The target is the BON domain-containing protein from Neomegalonema, and every position named below counts along the chains as shown. Target sequence: MPLLSKPRLVSPALLAAALALSGCAATPGPASSGYTPLRAMGSAADDTGIRIGVESRLVSLGTFSSVTVRVFRGRVLLVGRVPDAETRALAMRAALSATGVREVLNELIVGPPVGTLANIEDLRISTQVRAGLLANANINQGNYDVTTSDGVVHLLGVTPSEVELRLAAESASRVLGVRNVQIHVLSATDPRAGF

The binder is an 83-residue minibinder, a small sheet with helices behind it. Starting design: MSDHDFIEITIRDDRGNTYTFWIFRNPNPDDPPGRQFVFLLRNGEVLSGSSVRSDDDLRDFFRRYGVDDIFDRFKRELDRRLR

This is the structural model for those sequences.
Amino acid sequence: MPLLSKPRLVSPALLAAALALSGCAATPGPASSGYTPLRAMGSAADDTGIRIGVESRLVSLGTFSSVTVRVFRGRVLLVGRVPDAETRALAMRAALSATGVREVLNELIVGPPVGTLANIEDLRISTQVRAGLLANANINQGNYDVTTSDGVVHLLGVTPSEVELRLAAESASRVLGVRNVQIHVLSATDPRAGF
Amino acid sequence: MSDHDFIEITIRDDRGNTYTFWIFRNPNPDDPPGRQFVFLLRNGEVLSGSSVRSDDDLRDFFRRYGVDDIFDRFKRELDRRLR
């Protein structure tokens, strides 16, 4: 348990540097911390390894084909449809047991699978949301993973500022067919973001 | 974007909670007129946003997040901003 008791984040030198960068990061620029993808900064989690570990556990449960797994700095998002509440709970437990998982965001819906046209529409929505994020010079699209299920866009990530998050939310809202946007994005200053 | 394309409304309750709403009006010109996209932030944390086309849709959104008690205050402020 000693890993949980050592928040090294309160160093006066680090706090002073963070405050100075925070002021500079509000200014647009190619090398600013607001521009750099937050997934890759600091002690970035092994998100690919975590995703594979969660997915392999879902295969063992027979639920992999119905569940989309996204990982951002050890925060695991589960999206899709499962047949019953017991399966939803088993998927949650499987994800929590994977090495390196910091948190599980269980957005699984209990219900029958959707048809091919609905899946194609969700793919179109995700593609257009990602394109909108990429096209906005004030958004670092690498800060946000996009997944769409049933016309609900899920944004997973970490943001350097509320202003950037608002622009990302606006971009998602502009895409035709989006019914709802669920935000799983933490501020870079949130202790849960793991910086 | 213009003041009417994006509206931010903040309401404090008596329990110390701060609710902020981001309202994006007609975010896609191919949408039916009157569609808004409303996001709720609670104490600085963004929770969700929903497509809204009527006051009934908006009240349903408020009920989903347990904030129906501030709906009338929100609506008065929104109407003021749209004047």

In its modelled pose, strand 4 of the binder runs beside the target strand spanning Arg179 to Ile183, and the two share backbone hydrogen bonds at binder residues Gly49 and Ser51. Next to this seam, binder residues Trp22, Phe24, Phe37 and Phe39 lie against target residues from Glu162 to Ile183. Binder Glu45 forms a salt bridge with the target's Arg192, while binder Glu8 sits uncomfortably near the target's Glu162, another negative charge. Binder loop residues Asn28 and Arg35 hydrogen-bond to the target's backbone at Arg174 and Ser173. Everything here, poses and outcomes alike, is calculated rather than measured, and only experiments could confirm it.

The first candidate carries S51A and R64E. Binder Ser51, on strand 4, shares a backbone hydrogen bond with the target's Arg179 and rests against it; binder Arg64, on helix 1, only grazes the target's Asn180. Tell me plainly whether this pair helps or harms the binder's binding.

Prediction: Helps. The pair becomes the current lead. Ala51 keeps both contacts with Arg179, and Glu64 has no lasting contact. One possible reason is charge: a negative residue may suit the neighborhood of the target's Arg179 better than a positive one.

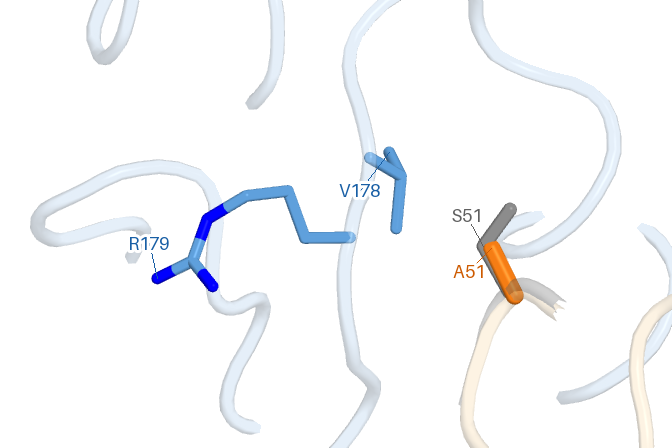
S51A in close-up, with the old side chain gray, the new one orange and the target's Val178 and Arg179 blue. Throughout, dashed lines are the polar contacts of just the one model drawn; the description keeps to bonds found in a majority of the models.

The next candidate adds L47I and S48A to the current lead. Both sit on strand 4, where Leu47 shares a backbone hydrogen bond with the target's Ile183 and Ser48 lies against the target's Gln182. Can I order this pair without worrying about losing binding?

Prediction: Yes, binding should hold steady, and the lead stays as it was. Both contacts persist, and binder Tyr65 gains a hydrogen bond to Gln182. Isoleucine is as greasy as leucine, which probably explains why little changes there.

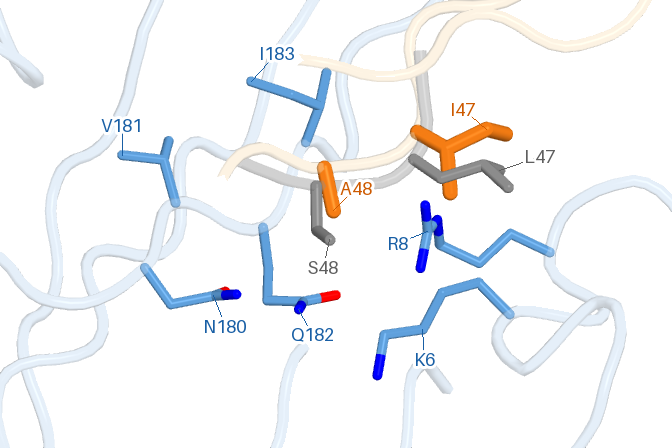
S48A and L47I beside the target's Asn180, Val181, Gln182 and Ile183.

Now three substitutions arrive together: N28H, F37M and V46A. The side chain of Asn28 hydrogen-bonds to the target's backbone at Arg174. Phe37 covers the target's Ser173, Val178, Asn180 and Val181, and Val46 touches its Leu165 and Ile183. Categorise the trio: affinity-enhancing, affinity-reducing or affinity-neutral?

Prediction: Affinity-enhancing. All three are carried forward in the new lead. His28 now rests on the target's Leu176, Met37 keeps only Ser173, and Ala46 keeps only Ile183. The list of contacts shrinks, so it doesn't explain the gain, and no single substitution can claim it.

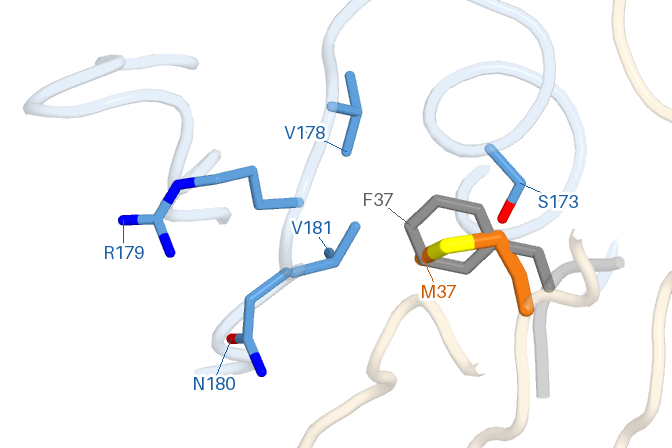
F37M near the target's Ser173, Val178, Arg179, Asn180 and Val181.

Another candidate brings I9L, F24V and G49S. Ile9 has no lasting contact. Phe24, on strand 2, covers the target's Arg166, Ala169 and Glu170, while Gly49 bonds through its backbone to Asn180 and Val181. Tell me plainly whether the trio helps or harms binding.

Prediction: Harms, so the lead is unchanged. The pose shifts: Val24 touches Glu170, Ser173 and Arg174 instead, and the backbone bonds from binder residues 47 and 51 disappear, although Ser49 gains side-chain hydrogen bonds. Valine is smaller than phenylalanine and has no ring, which may be part of the trouble, but the three changes can't be separated.

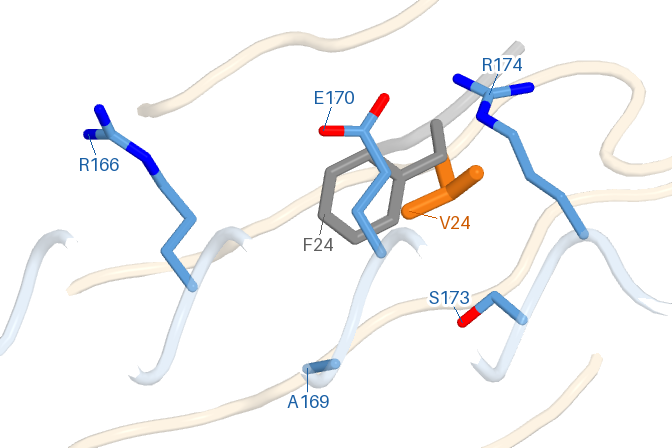
F24V near the target's Arg166, Ala169, Glu170, Ser173 and Arg174.

L47I returns, this time with A51D. Leu47 still has its backbone bond to the target's Ile183, and Ala51 its backbone bond and packing with Arg179. Can I order this pair without worrying about losing binding?

Prediction: Yes, binding should hold steady; the lead stands. Both residues keep their contacts, and binder Ser48 trades its packing on Gln182 for hydrogen bonds to Asn180, Val181 and Gln182. An acidic Asp51 beside a positive arginine is at least compatible in charge, though no gain follows.

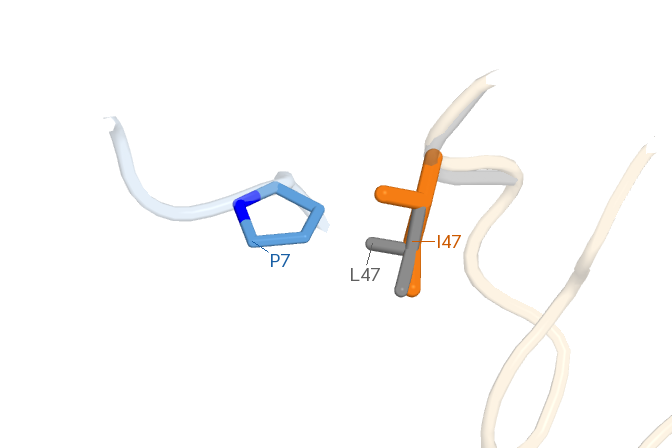
L47I, with the target's Pro7 drawn nearby.

The next candidate combines F24M, L47F and Y65R. Phe24 covers the target's Arg166, Ala169 and Glu170, Leu47 has its backbone bond to Ile183, and Tyr65 on helix 1 makes only slight contact with Gln182. Categorise it: affinity-enhancing, affinity-reducing or affinity-neutral?

Prediction: Affinity-reducing, and by a large margin. The lead remains. The model settles on no trustworthy placement, so new contacts can't be read. Losing the aromatic ring at 24 may contribute, but so may either partner.

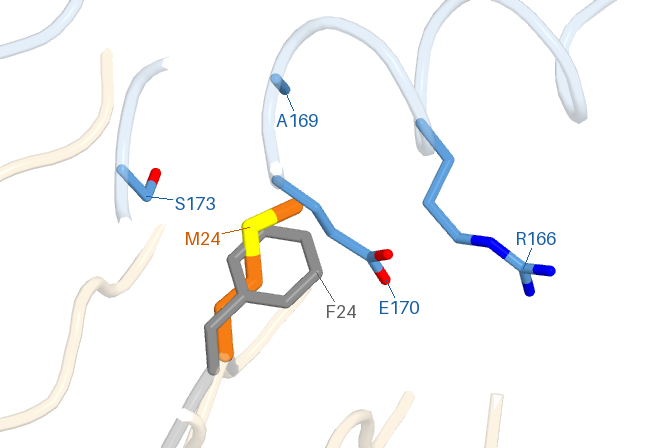
F24M near the target's Arg166, Ala169, Glu170 and Ser173.

H4Y and E77N come next. His4 lies in a loop and Glu77 on helix 2, and neither has a lasting contact with the target. Tell me plainly whether the pair helps or harms binding.

Prediction: Neither, really. The lead is kept. Tyr4 and Asn77 also stay clear of the target, which fits the lack of effect.

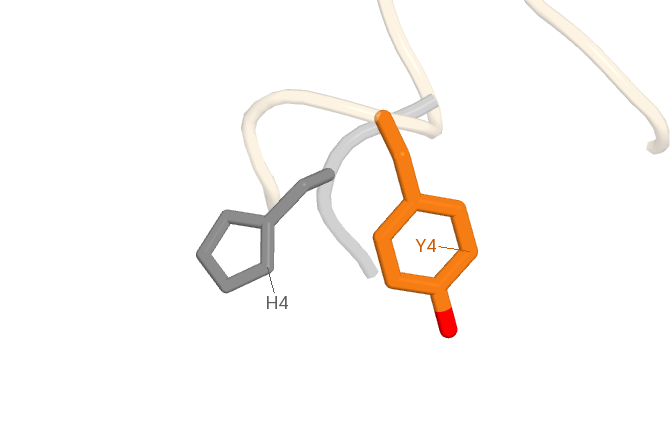
H4Y, with no target residue close enough to be drawn.

Here F24Y joins D30Y. Phe24 has the contacts already described, and Asp30, in a loop, rests on the target's Leu176. Can I order this pair without worrying about losing binding?

Prediction: No, binding likely drops, and the lead holds. Tyr24 gains a hydrogen bond to the target's backbone at Arg166 and still touches Glu170, but no longer covers Ala169. Tyr30 makes only passing contact with Leu176. The added hydroxyl may sit poorly where a plain greasy ring did well, though D30Y could share the blame.

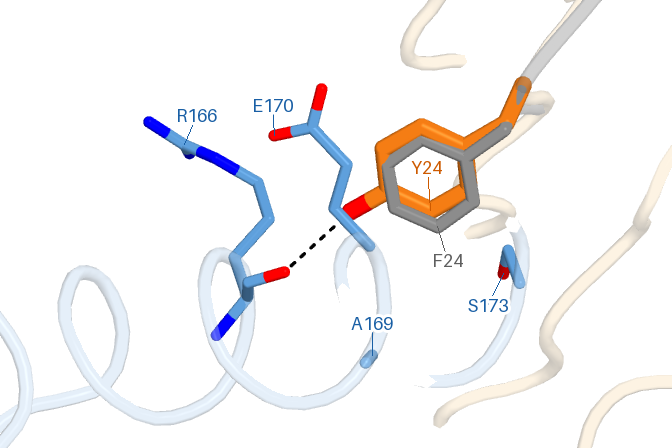
F24Y near the target's Arg166, Ala169, Glu170 and Ser173.

W22Y is paired with E77Y. Trp22, on strand 2, spans the target's Glu162, Leu165, Arg166 and Ala169; Glu77 touches nothing lasting. Categorise the pair: affinity-enhancing, affinity-reducing or affinity-neutral?

Prediction: Affinity-reducing, again by a large margin; the lead is untouched. No dependable pose emerges. Tyrosine is smaller than tryptophan and probably can't cover the same surface. Position 77 tolerated asparagine earlier, which points suspicion at 22 without proving it.

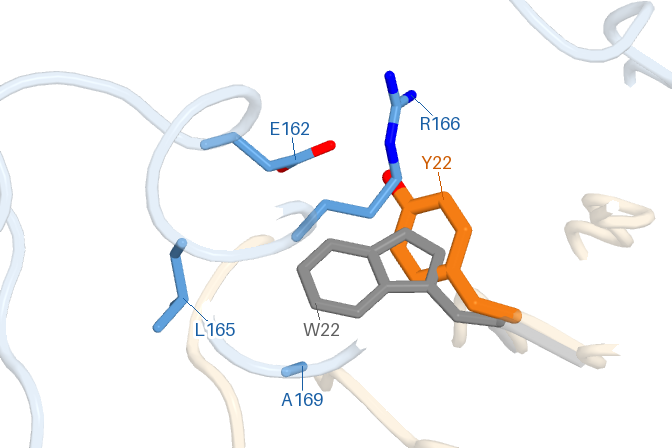
W22Y near the target's Glu162, Leu165, Arg166 and Ala169.

The next candidate tries L47M with A51N, two strand 4 positions whose backbones bond to the target's Ile183 and Arg179. Tell me plainly whether the pair helps or harms binding.

Prediction: Harms, and the lead stays. Every listed contact at both positions survives, so the contacts offer no explanation and neither change can be singled out.

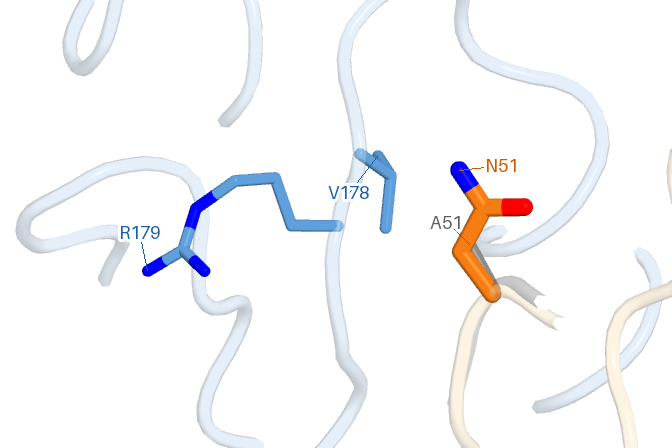
A51N beside the target's Val178 and Arg179.

T10V, L41I and A46L are tested together. Thr10 has no lasting contact, Leu41 on strand 3 only brushes the target's Glu162, and Ala46 rests on Ile183. Can I order the trio without worrying about losing binding?

Prediction: No, binding likely drops; the lead is retained. Leu46 reaches Leu165 as well as Ile183, but binder Trp22 loses its contacts with Leu165 and Ala169. The bulkier residue 46 may be displacing the tryptophan, although the other two changes remain possible causes.

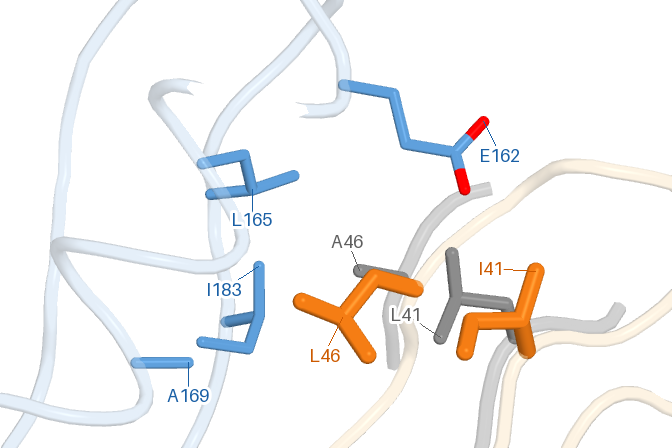
A46L and L41I near the target's Glu162, Leu165, Ala169 and Ile183.

Next come H4R, I23V and L47T. His4 and Ile23 make no lasting contact, while Leu47 has its backbone bond to the target's Ile183. Categorise the trio: affinity-enhancing, affinity-reducing or affinity-neutral?

Prediction: Affinity-reducing. The lead is unchanged. The pose shifts, yet Thr47 keeps the backbone bond and binder Met1 gains packing on Glu170. Threonine is more polar than leucine, a possible reason, but the trio is not untangled.

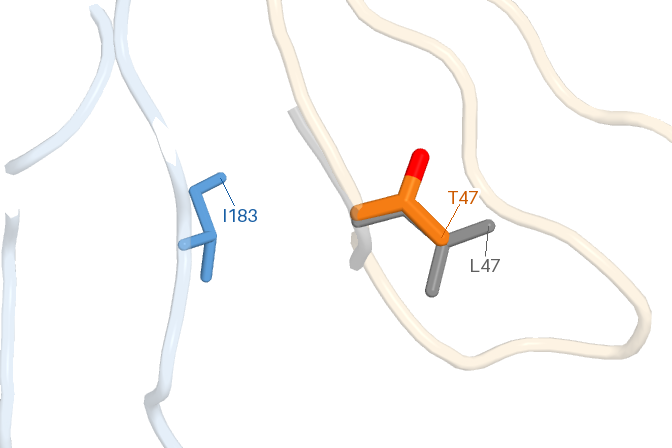
L47T beside the target's Ile183.

N26I is joined by R81L. Asn26, in a loop, has only a light touch on the target's Arg174, and Arg81 on helix 2 has no lasting contact. Tell me plainly whether the pair helps or harms binding.

Prediction: Neither, really, so the lead stays put. Ile26 now packs against Ser173 and Arg174, and Leu81 still touches nothing. Perhaps a greasy side chain earns little beside such polar residues.

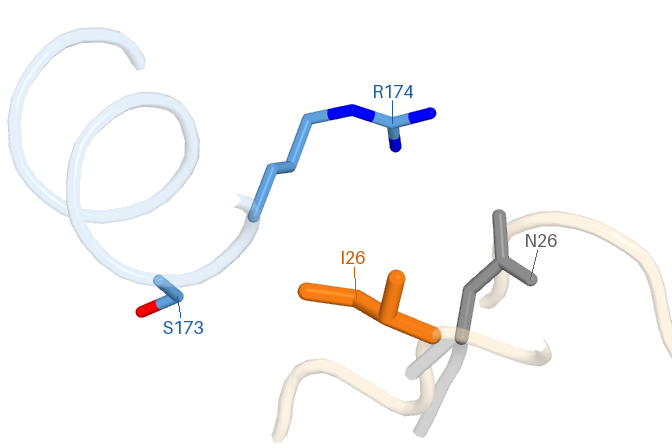
N26I near the target's Ser173 and Arg174.

P27L comes with S50Q. Pro27, in a loop, has no lasting contact, and Ser50 on strand 4 only skims the target's Arg179 and Asn180. Can I order this pair without worrying about losing binding?

Prediction: Yes, binding should improve, and both substitutions enter the new lead. Leu27 packs on Ser173 and Arg174, and its backbone hydrogen-bonds to Arg174. The Gln50 side chain hydrogen-bonds to the backbone of Arg179 and to Asn180. Glutamine's longer polar side chain plausibly helps it reach these partners, but the two gains come as a pair.

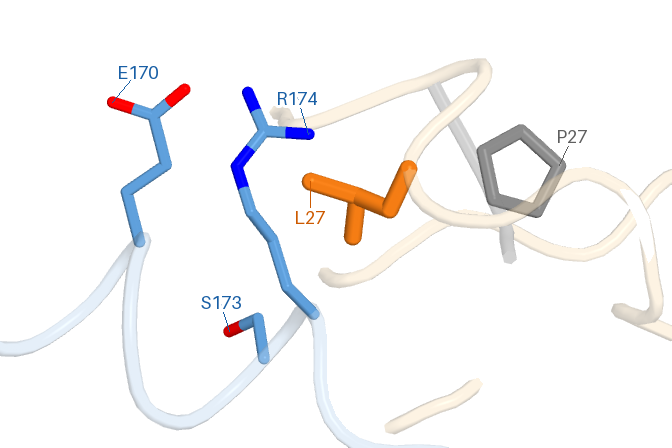
P27L near the target's Glu170, Ser173 and Arg174.

Last, A46K and G49R. Ala46 rests on the target's Ile183, and Gly49 bonds through its backbone to Asn180 and Val181. Categorise the pair: affinity-enhancing, affinity-reducing or affinity-neutral?

Prediction: Affinity-reducing, by a large margin. Lys46 moves to Leu165, and Arg49 merely skims Val181 and Gln182, its backbone bonds gone. Two long, charged side chains probably fit badly where two tiny ones sat, though which does more damage is unknown.

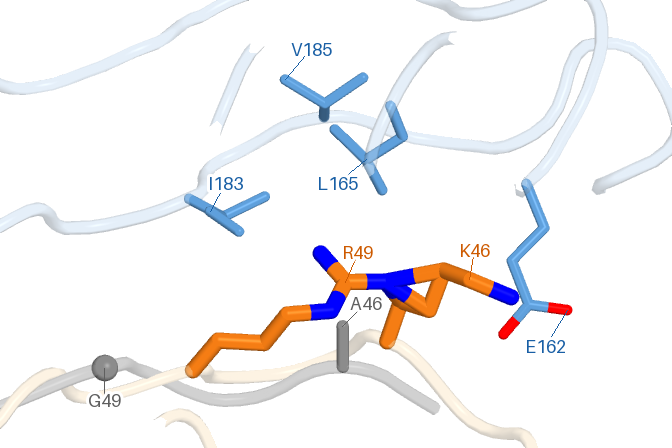
G49R and A46K near the target's Glu162, Leu165, Ile183 and Val185.

The overall best is therefore the lead that gained P27L and S50Q, on top of S51A, R64E, N28H, F37M and V46A. It is predicted to bind far better than the starting design. Final design: MSDHDFIEITIRDDRGNTYTFWIFRNLHPDDPPGRQMVFLLRNGEALSGQAVRSDDDLRDFFREYGVDDIFDRFKRELDRRLR

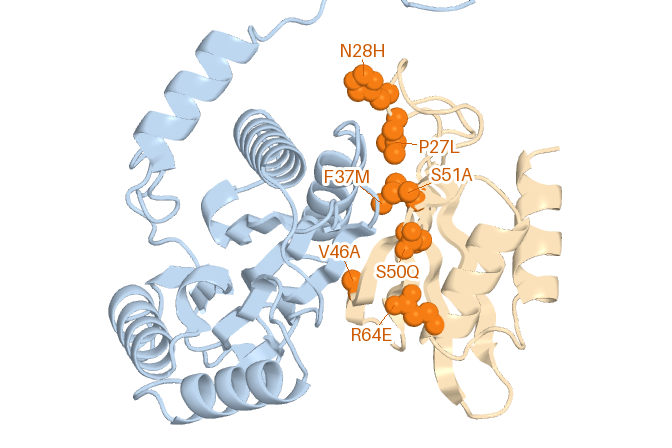
The whole final complex, with the target pale blue, the binder pale orange and the side chains that differ from the start shown as orange spheres.

What does this target want from a binder? The predictions favor large aromatic side chains on strand 2: tryptophan at 22, and phenylalanine at 24, where valine, methionine and tyrosine all appeared in weaker candidates. On strand 4, they favor a residue at 49 that keeps its backbone bonds to Asn180 and Val181. Glycine does so, while serine and arginine both came with losses. Position 46 seems best kept small and uncharged, as alanine. At 47, leucine or isoleucine looks safe; methionine, threonine and phenylalanine are doubtful. Alanine serves well at 51, aspartate is tolerated, and asparagine is suspect. A polar glutamine at 50 and a leucine at 27 look useful together, as do histidine at 28 and methionine at 37 alongside Ala46. Things to avoid are shrinking the aromatic patch, adding bulk or positive charge at 46 and 49, and expecting much from positions that never reach the target, such as 4. Since most substitutions were tried in company, these are leanings to test one at a time.